# A nanobody interface on a Rhodopseudomonas DUF2249 protein

The target is a DUF2249 domain-containing protein from Rhodopseudomonas.

Target sequence: MTDAAPAAERVLDVREIPPHQRHEIIPRLFDNLQPGQGMQIVVDHDPRPLRHFFEQVHGDDCQWSYLEQGPEVWRVELRRAA

Starting nanobody, numbered sequentially along the chain: EVQLVESGGGLVQPGRSLTLSCAASGFTLSGALVGWYRQAPGKQRELVAAIDPGFTFYADSVKGRFTISRDNAKNSIYLQMNSLRPEDTALYYCAIIGKVVPVGSAGDVYIYWGQGTQVTVSS

The predicted pose of the binder on its target:
Amino acid sequence: MTDAAPAAERVLDVREIPPHQRHEIIPRLFDNLQPGQGMQIVVDHDPRPLRHFFEQVHGDDCQWSYLEQGPEVWRVELRRAA
Amino acid sequence: EVQLVESGGGLVQPGRSLTLSCAASGFTLSGALVGWYRQAPGKQRELVAAIDPGFTFYADSVKGRFTISRDNAKNSIYLQMNSLRPEDTALYYCAIIGKVVPVGSAGDVYIYWGQGTQVTVSS
């Protein structure tokens, strides 16, 4: 049994950011993560184009997990591989 | 209580410069993603510039003209706006765009906003 302190990560609510800006800022923030670190994004739809970008560009270096799947609020955790 | 207070707006002629300031209280800006949004009447709010320790972002419409900076000692960010154009007319807001939370935290309001400072660029 572990008593380790909870890890912390950045959450970014992009619902007030136009979609074209989301596709610039989110990848750049991901590139600043250290191995094993994650970040969350909160969006207003399933961000399928962004998911495809990370699959093509980062492959297994990006671990994509849905934390919330709509219909109004979508939350994704992006974690950089250790 | 988080407060963001913007200043430095005004009426200026095209081609002139302004410096916007944003001072934060109740939140330390040094580790956060912070920046400037703007909204003109009848338009969607857009992100103008943002700053993080290893990252800066500028909207295409302002690249080369605007510069964001941060002064951690004053817990403040700034927007230097050069070569202003009529289309830069807007209410400019300081915002905390990204924050650090425990993994798995439930969603909350994630963007903290100031009240805004008006920039009007007109002949």
């Amino acid at each position: 049994m572990t008593d380790a302190a909870p890890a912390a990560e950045r959450v970014l609510d992009v619902r007030e950011i136009p979609p074209h800006q989301r596709h610039e800022i989110i990848p750049r923030l991901f590139d600043n993560l250290q191995p094993g670190q994650g970040m969350q994004i909160v969006v207003d739809h399933d961000p399928r184009p962004l998911r495809h970008f990370f699959e093509q560009v980062h492959g297994d270096d990006c671990q994509w997990s849905y934390l919330e799947q709509g219909p109004e609020v979508w939350r994704v955790e992006l974690r950089r591989a250790a | 209580e988080v407060q963001l207070v913007e200043s430095g707006g005004g009426l200026v002629q095209p081609g002139r410069s302004l410096t916007l300031s944003c001072a934060a209280s109740g939140f330390t800006l040094s580790g956060a993603l912070v920046g400037w949004y703007r909204q003109a009447p009848g338009k969607q709010r857009e992100l103008v510039a943002a700053i993080d320790p290893g990252f800066t972002f500028y909207a295409d419409s302002v690249k080369g003209r605007f510069t964001i900076s941060r002064d951690n000692a004053k817990n403040s960010i700034y927007l230097q706006m050069n070569s202003l154009r009529p289309e830069d007319t807007a209410l400019y807001y300081c915002a905390i765009i990204g924050k650090v939370v425990p993994v798995g935290s439930a969603g909350d309001v994630y963007i903290y906003w100031g009240q805004g400072t008006q920039v009007t660029v007109s002949s």

All structures and binding outcomes here are computed predictions, not measurements.

## CDR3 and the target's N-terminal strand

The predicted effect of V103T with Y110R on binding is neutral. In the binder's CDR3, threonine keeps valine's main-chain hydrogen bond to target A7 and trades packing against A7 and A8 for hydrogen bonds to their backbone. Binder Y110 only grazes target D13, and arginine finds no steady partner. The starting design remains the incumbent.

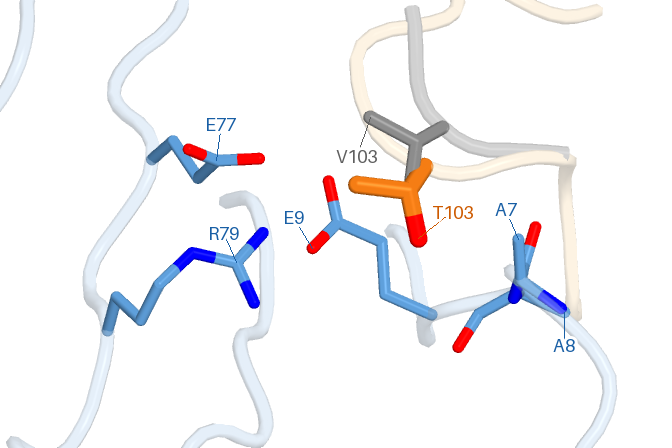
V103T beside target A7, A8 and E9, with the old side chain gray, the new one orange and target residues blue. In every panel, a dashed line is a polar contact in that particular model; the text goes by what most predictions agree on, which may be fewer bonds.

Under T56W, I97D and Y110M, predicted affinity holds steady. CDR2 position 56 bonds to target R28 through its backbone, which tryptophan can also do. In CDR3, D97 stays against target L12 and adds a hydrogen bond to the D13 backbone, while M110 makes no lasting contact. The added contacts bring no net benefit, and the edits are dropped.

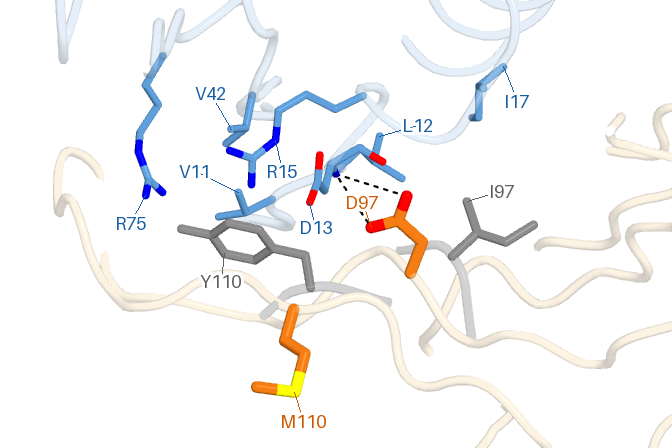
I97D and Y110M near target V11, L12, D13 and R15.

## CDR2 on the helix, CDR3 on the sheet

D52E with A106V improves predicted binding, and this mutant becomes the incumbent. The longer glutamate in CDR2 keeps the salt bridge to target R10 and also reaches N32 on the helix. In CDR3, alanine only brushes target R75, whereas valine rests against L67, E68 and R75 on the sheet. Extra reach plausibly helps at either site, but the contributions cannot be separated.

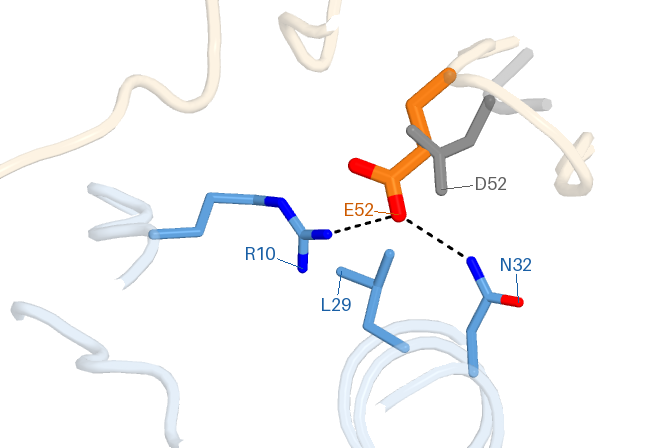
D52E with target R10, L29 and N32.

The modelled interaction of the F55R, T56S mutant loses strength against the incumbent. Binder F55 lies across I25, R28 and L29 of the target helix; arginine leaves these for N32, and S56 loses the backbone bond to target R28. A cation probably suits this greasy, arginine-flanked patch poorly, though either edit may contribute.

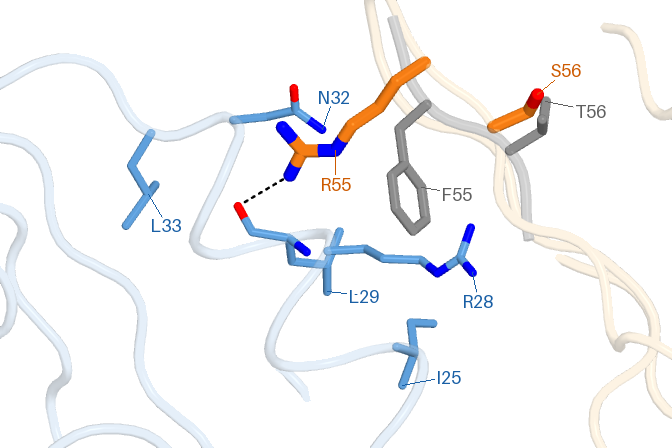
F55R and T56S beside target I25, R28, L29 and N32.

The effect of I111T on computed binding is positive, and the edit is carried forward. Isoleucine at this CDR3 position presses against target D13 and E16, while threonine only skims them. Elsewhere, binder V109 gains a backbone bond to target R15, and binder F55 reaches target N32. A smaller, polar side chain is probably a better neighbour for two carboxylates.

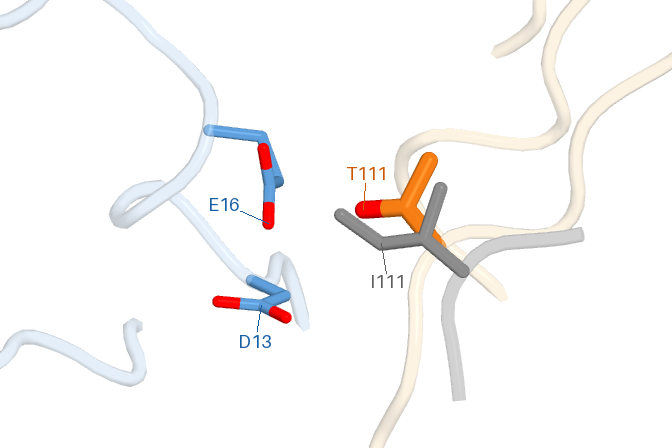
I111T next to target D13 and E16.

Under F55K and V106D, predicted affinity goes down. Binder K55 still meets target R28 and N32 but gives up the hydrophobic I25 and L29. Binder D106 loses valine's seat on target L67 and E68 and scarcely reaches R75. Both edits replace nonpolar packing with a charge, so either could be responsible.

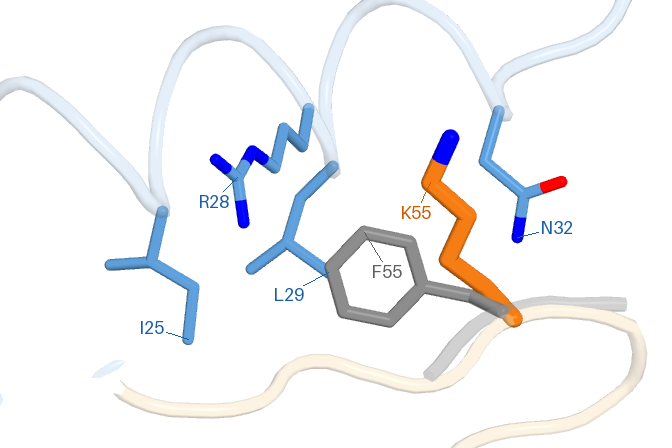
F55K against target I25, R28, L29 and N32.

P53G with V103S weakens predicted binding. Glycine in CDR2 loses proline's backbone bond to target N32, and binder E52 and F55 also let go of that residue. Binder S103 keeps the main-chain bond to target A7 and gains a hydrogen bond to R79, but lacks valine's packing along A7 to E9. A looser CDR2, thinner packing or both could explain the loss.

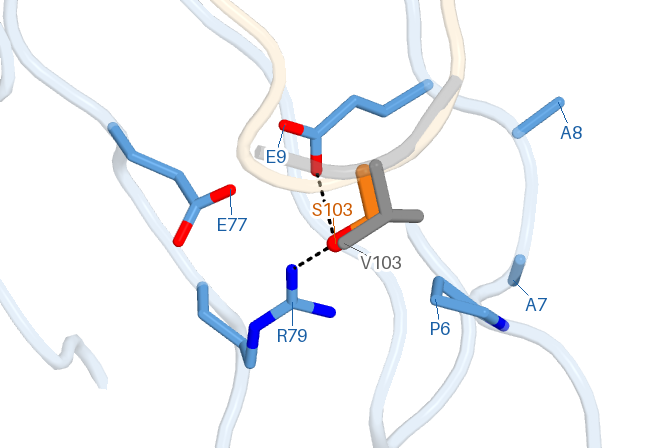
V103S with target A7, A8, E9 and R79.

The P53E, F55Y, Y58K mutant is predicted to interact less strongly than the incumbent. In CDR2, E53 has no steady partner where proline bonds to target N32. Binder Y55 keeps target R28 and L29 but loses I25 and N32, and position 58 stays at the fringe of target R28. Keeping a ring at 55 is not enough to preserve the helix contacts in this combination.

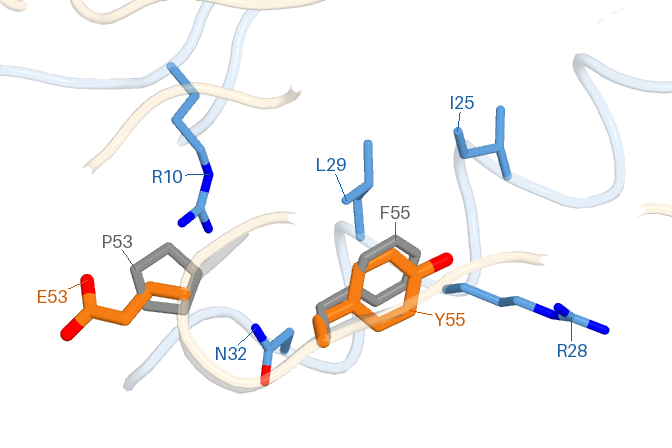
F55Y and P53E near target I25, R28, L29 and N32.

Together, F57E, P102L and G107T have a negative effect on predicted binding. Binder F57 covers target E24 and I25; glutamate gains a salt bridge to R28 but loses that packing and puts a like charge near E24. In CDR3, L102 picks up target P6 and T107 keeps the backbone bond to target R75. Position 57 is the likeliest cause, though it is not isolated here.

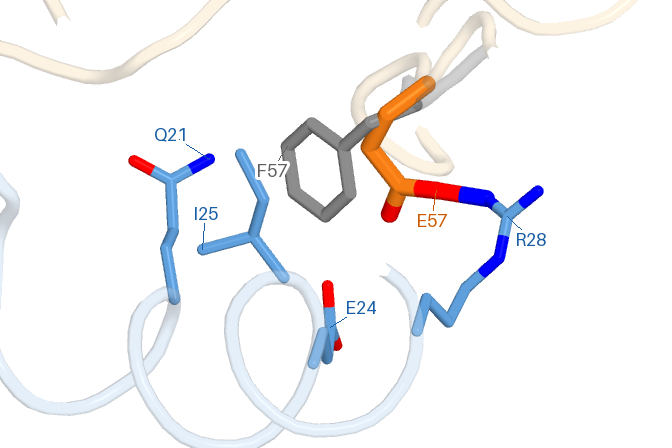
F57E among target Q21, E24, I25 and R28.

Under L33V, F55R and V103P, predicted affinity falls sharply. The shorter V33 in CDR1 keeps target L12 but loses L29, and binder R55 again abandons target I25 and L29. Binder P103 still lies against the target but has no amide hydrogen to donate, and the main-chain bond to target A7 disappears. Disturbing the helix and strand contacts together may explain the size of the drop.

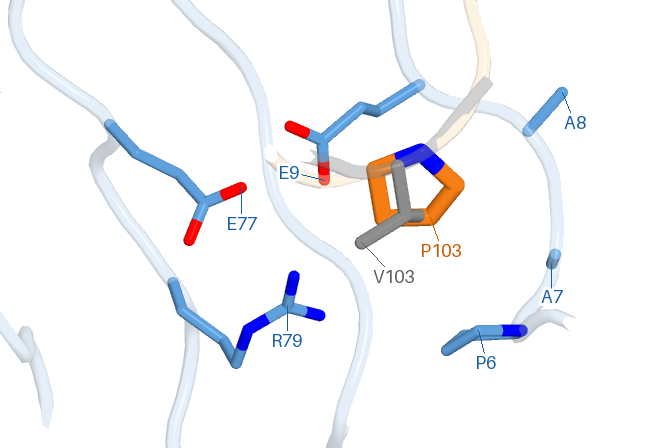
V103P beside target P6, A7, A8 and E9.

## Backbone contacts and the interface rim

K99F with P102H has essentially no effect on predicted binding, so the incumbent stays. Binder F99 loses lysine's main-chain bond to target V11, and H102 only brushes target A4. Binder V101 and V103 also lose their backbone bonds to target E9 and A7. The contacts do not explain why so much unpairing costs so little.

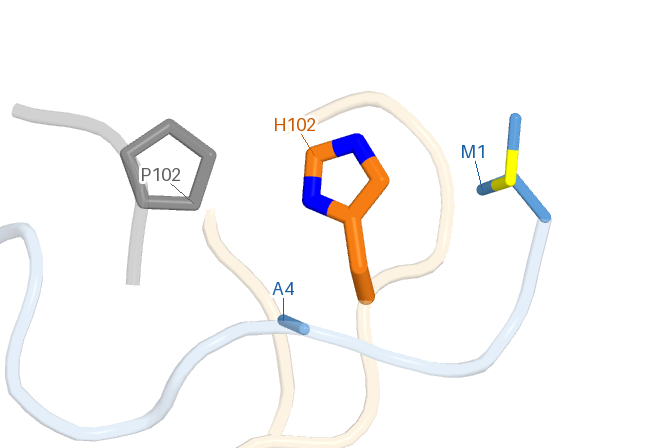
P102H near target M1 and A4, with the old binder superimposed on the new pose.

The modelled interaction of the Y110R mutant keeps the strength of the incumbent, and the edit is not retained. Tyrosine and arginine alike make only glancing contact with target D13. Although the charges are complementary, no salt bridge forms, which suggests this side chain is peripheral.

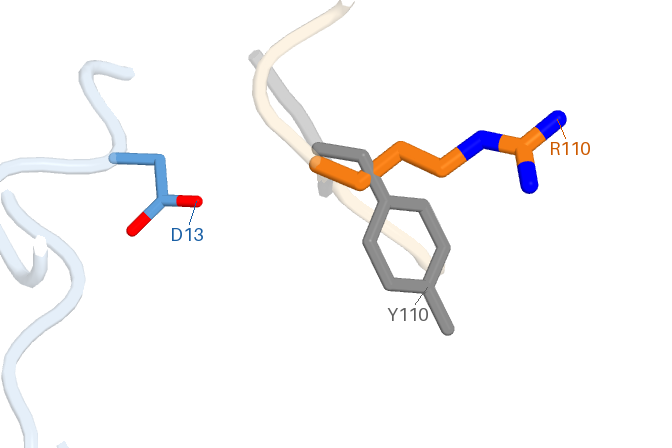
Y110R next to target D13.

The predicted effect of S105D on binding is neutral. This CDR3 residue bonds to target Q40 through its backbone before and after the edit, which probably explains the tolerance. Binder V106 loses contact with target E68 at no evident cost, and serine stays.

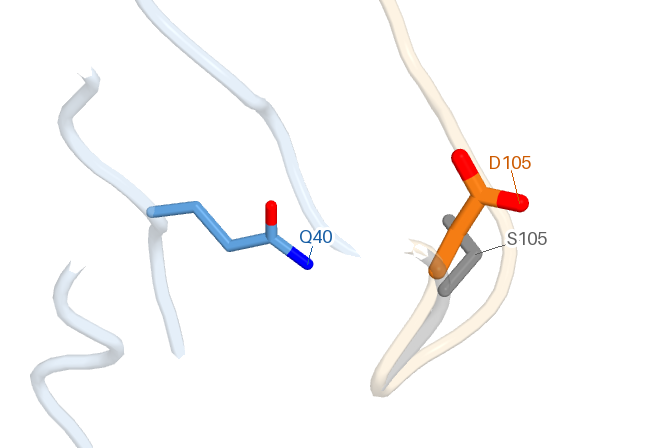
S105D beside target Q40.

Under P53K, computed affinity goes down. Lysine finds no steady partner, binder positions 52 and 53 lose their hydrogen bonds to target N32, and binder L33 leaves target L29. This single edit agrees with the mutants carrying glycine or glutamate here, suggesting that proline's restraint on the shape of CDR2 is useful.

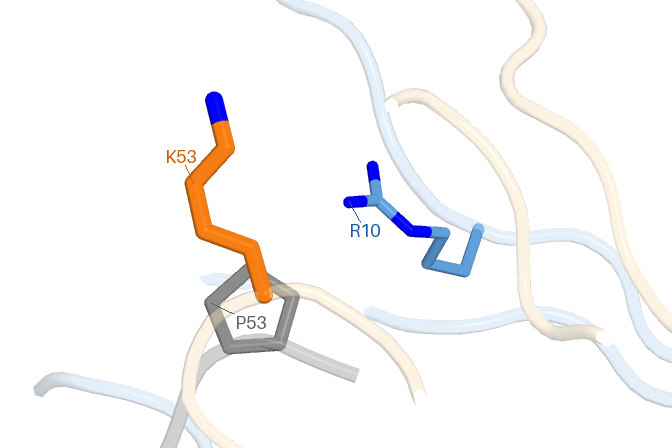
P53K near target R10.

K99F, G107A and Y110R together improve predicted binding and give a new incumbent. Binder F99 and A107 keep the backbone bonds to target V11 and R75, respectively, while R110 skirts target D13 and R15. K99F and Y110R have each appeared in neutral mutants, which points to G107A or the combination, but no new contact explains the gain. The contacts lost with P53K are lost here too, so their loss alone is unlikely to explain that earlier result.

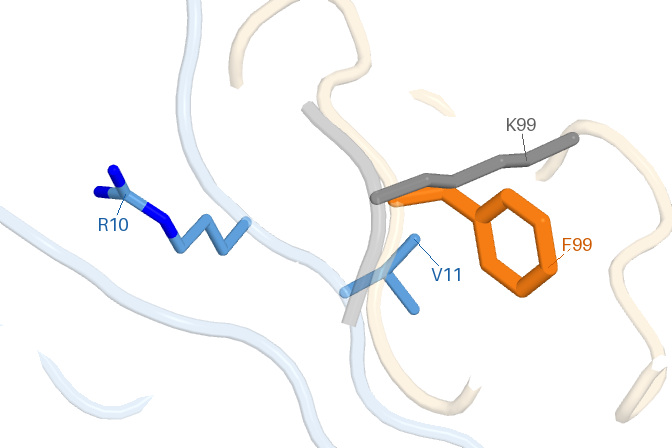
K99F beside target R10 and V11.

## The paired strand and the helix face

The F99G, V101G, V103T mutant loses predicted binding strength against the incumbent. Binder G99 still pairs with target V11, but positions 101 and 103 come away from the target strand, losing both packing and backbone bonds. Binder G104, S105 and A107 lose their bonds too. Since V103T is tolerated in an earlier mutant, the likelier cause is that two glycines leave CDR3 too flexible and too bare.

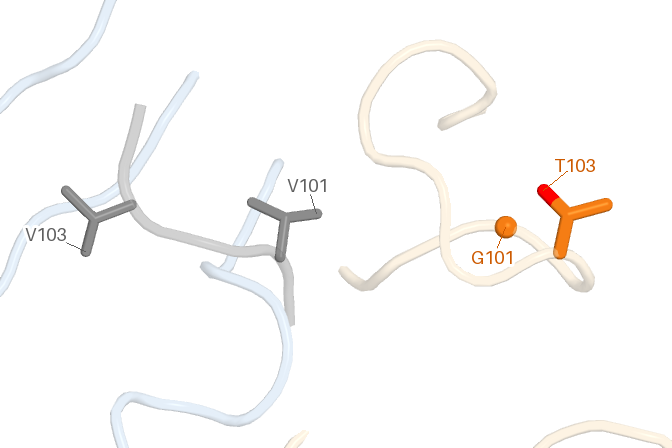
V103T and V101G, with the old binder superimposed on the new pose and no target residue near enough to draw.

F57I alone greatly weakens predicted binding. Phenylalanine lies over target E24 and I25, whereas isoleucine contacts I25 and L29. Binder F55 loses target I25, binder G31 loses its bond to target R10, and framework K63 comes near the like charge of target R28. Hydrophobicity alone seems insufficient, and the flat ring may set how CDR2 sits on the helix.

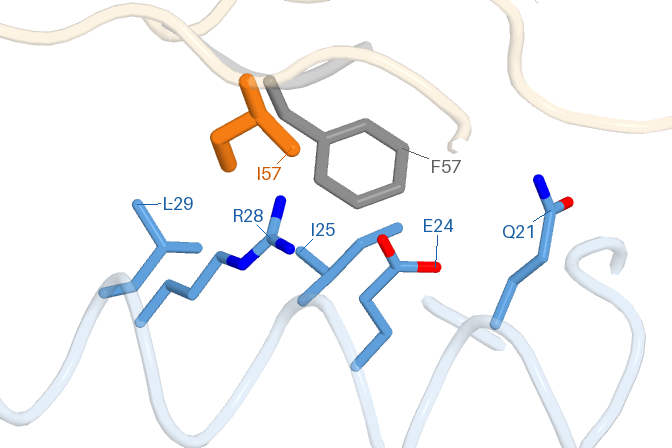
F57I against target E24, I25, R28 and L29.

## The CDR3 tip and CDR1

The effect of P102R on predicted binding is neutral, and proline stays. Both side chains only skim the target around A7 to E9 and Q40, so this position appears permissive. Binder G104 gains a backbone bond to target E77 and binder V106 regains target R75, without a net benefit.

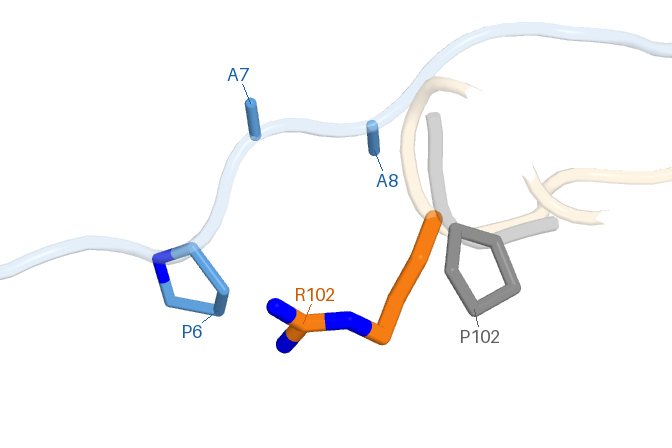
P102R near target P6, A7 and A8.

Under G31N and D108R, predicted affinity goes up, and both edits are kept. N31 in CDR1 retains glycine's backbone bond to target R10, and binder position 108 hardly meets target R75 with either charge. Elsewhere, binder I97 gains packing against target L12 and binder S105 a backbone bond to target R75, while binder L33 and Y37 lose target L12 and I17. The loops may settle differently, but the edited residues' own contacts do not explain the gain.

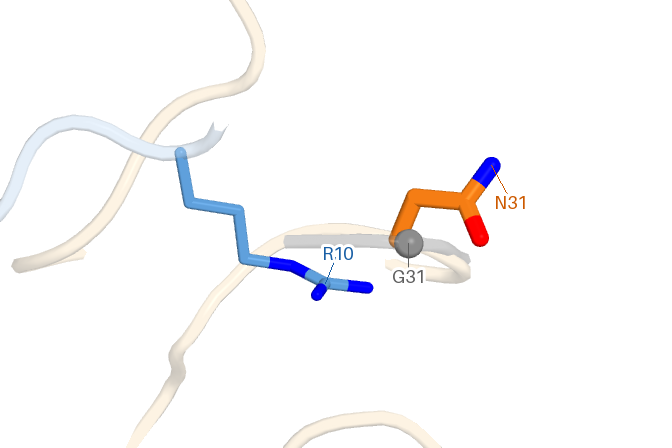
G31N beside target R10.

## The interface as a whole

The best design carries G31N, D52E, K99F, A106V, G107A, D108R, Y110R and I111T. It is predicted to bind far better than the starting nanobody, and its interface is modelled with confidence.

Final sequence: EVQLVESGGGLVQPGRSLTLSCAASGFTLSNALVGWYRQAPGKQRELVAAIEPGFTFYADSVKGRFTISRDNAKNSIYLQMNSLRPEDTALYYCAIIGFVVPVGSVARVRTYWGQGTQVTVSS

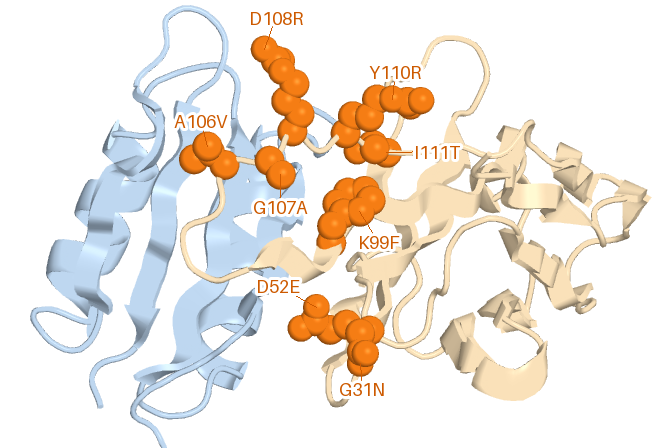
The final complex, with the target pale blue, the binder pale orange and side chains that differ from the start as orange spheres.

On the target helix, the predictions favor phenylalanine at binder positions 55 and 57, together covering target E24, I25, R28, L29 and N32, with P53 probably shaping the loop. Single edits support F57 and P53; the case for F55 rests on combined edits, all unfavorable.

Along the target's N-terminal strand, they favor an extended CDR3 in which I97, F99, V101 and V103 pair through the main chain with target D13, V11, E9 and A7, and the β-branched side chains add packing. Near target D13 and E16, they prefer a small polar residue at binder position 111, where threonine hydrogen-bonds to D13 in the final model. Binder E52, bridging to target R10, and V106, against target L67 and E68, are favored as a pair. The other retained edits are also supported only in combination.

Binder positions 102, 105 and 110 appear to tolerate a charge. The predictions argue against charged residues at 55 or 57, a branched aliphatic in place of the ring at 57, replacing P53, and stripping the paired stretch of CDR3 down to glycines.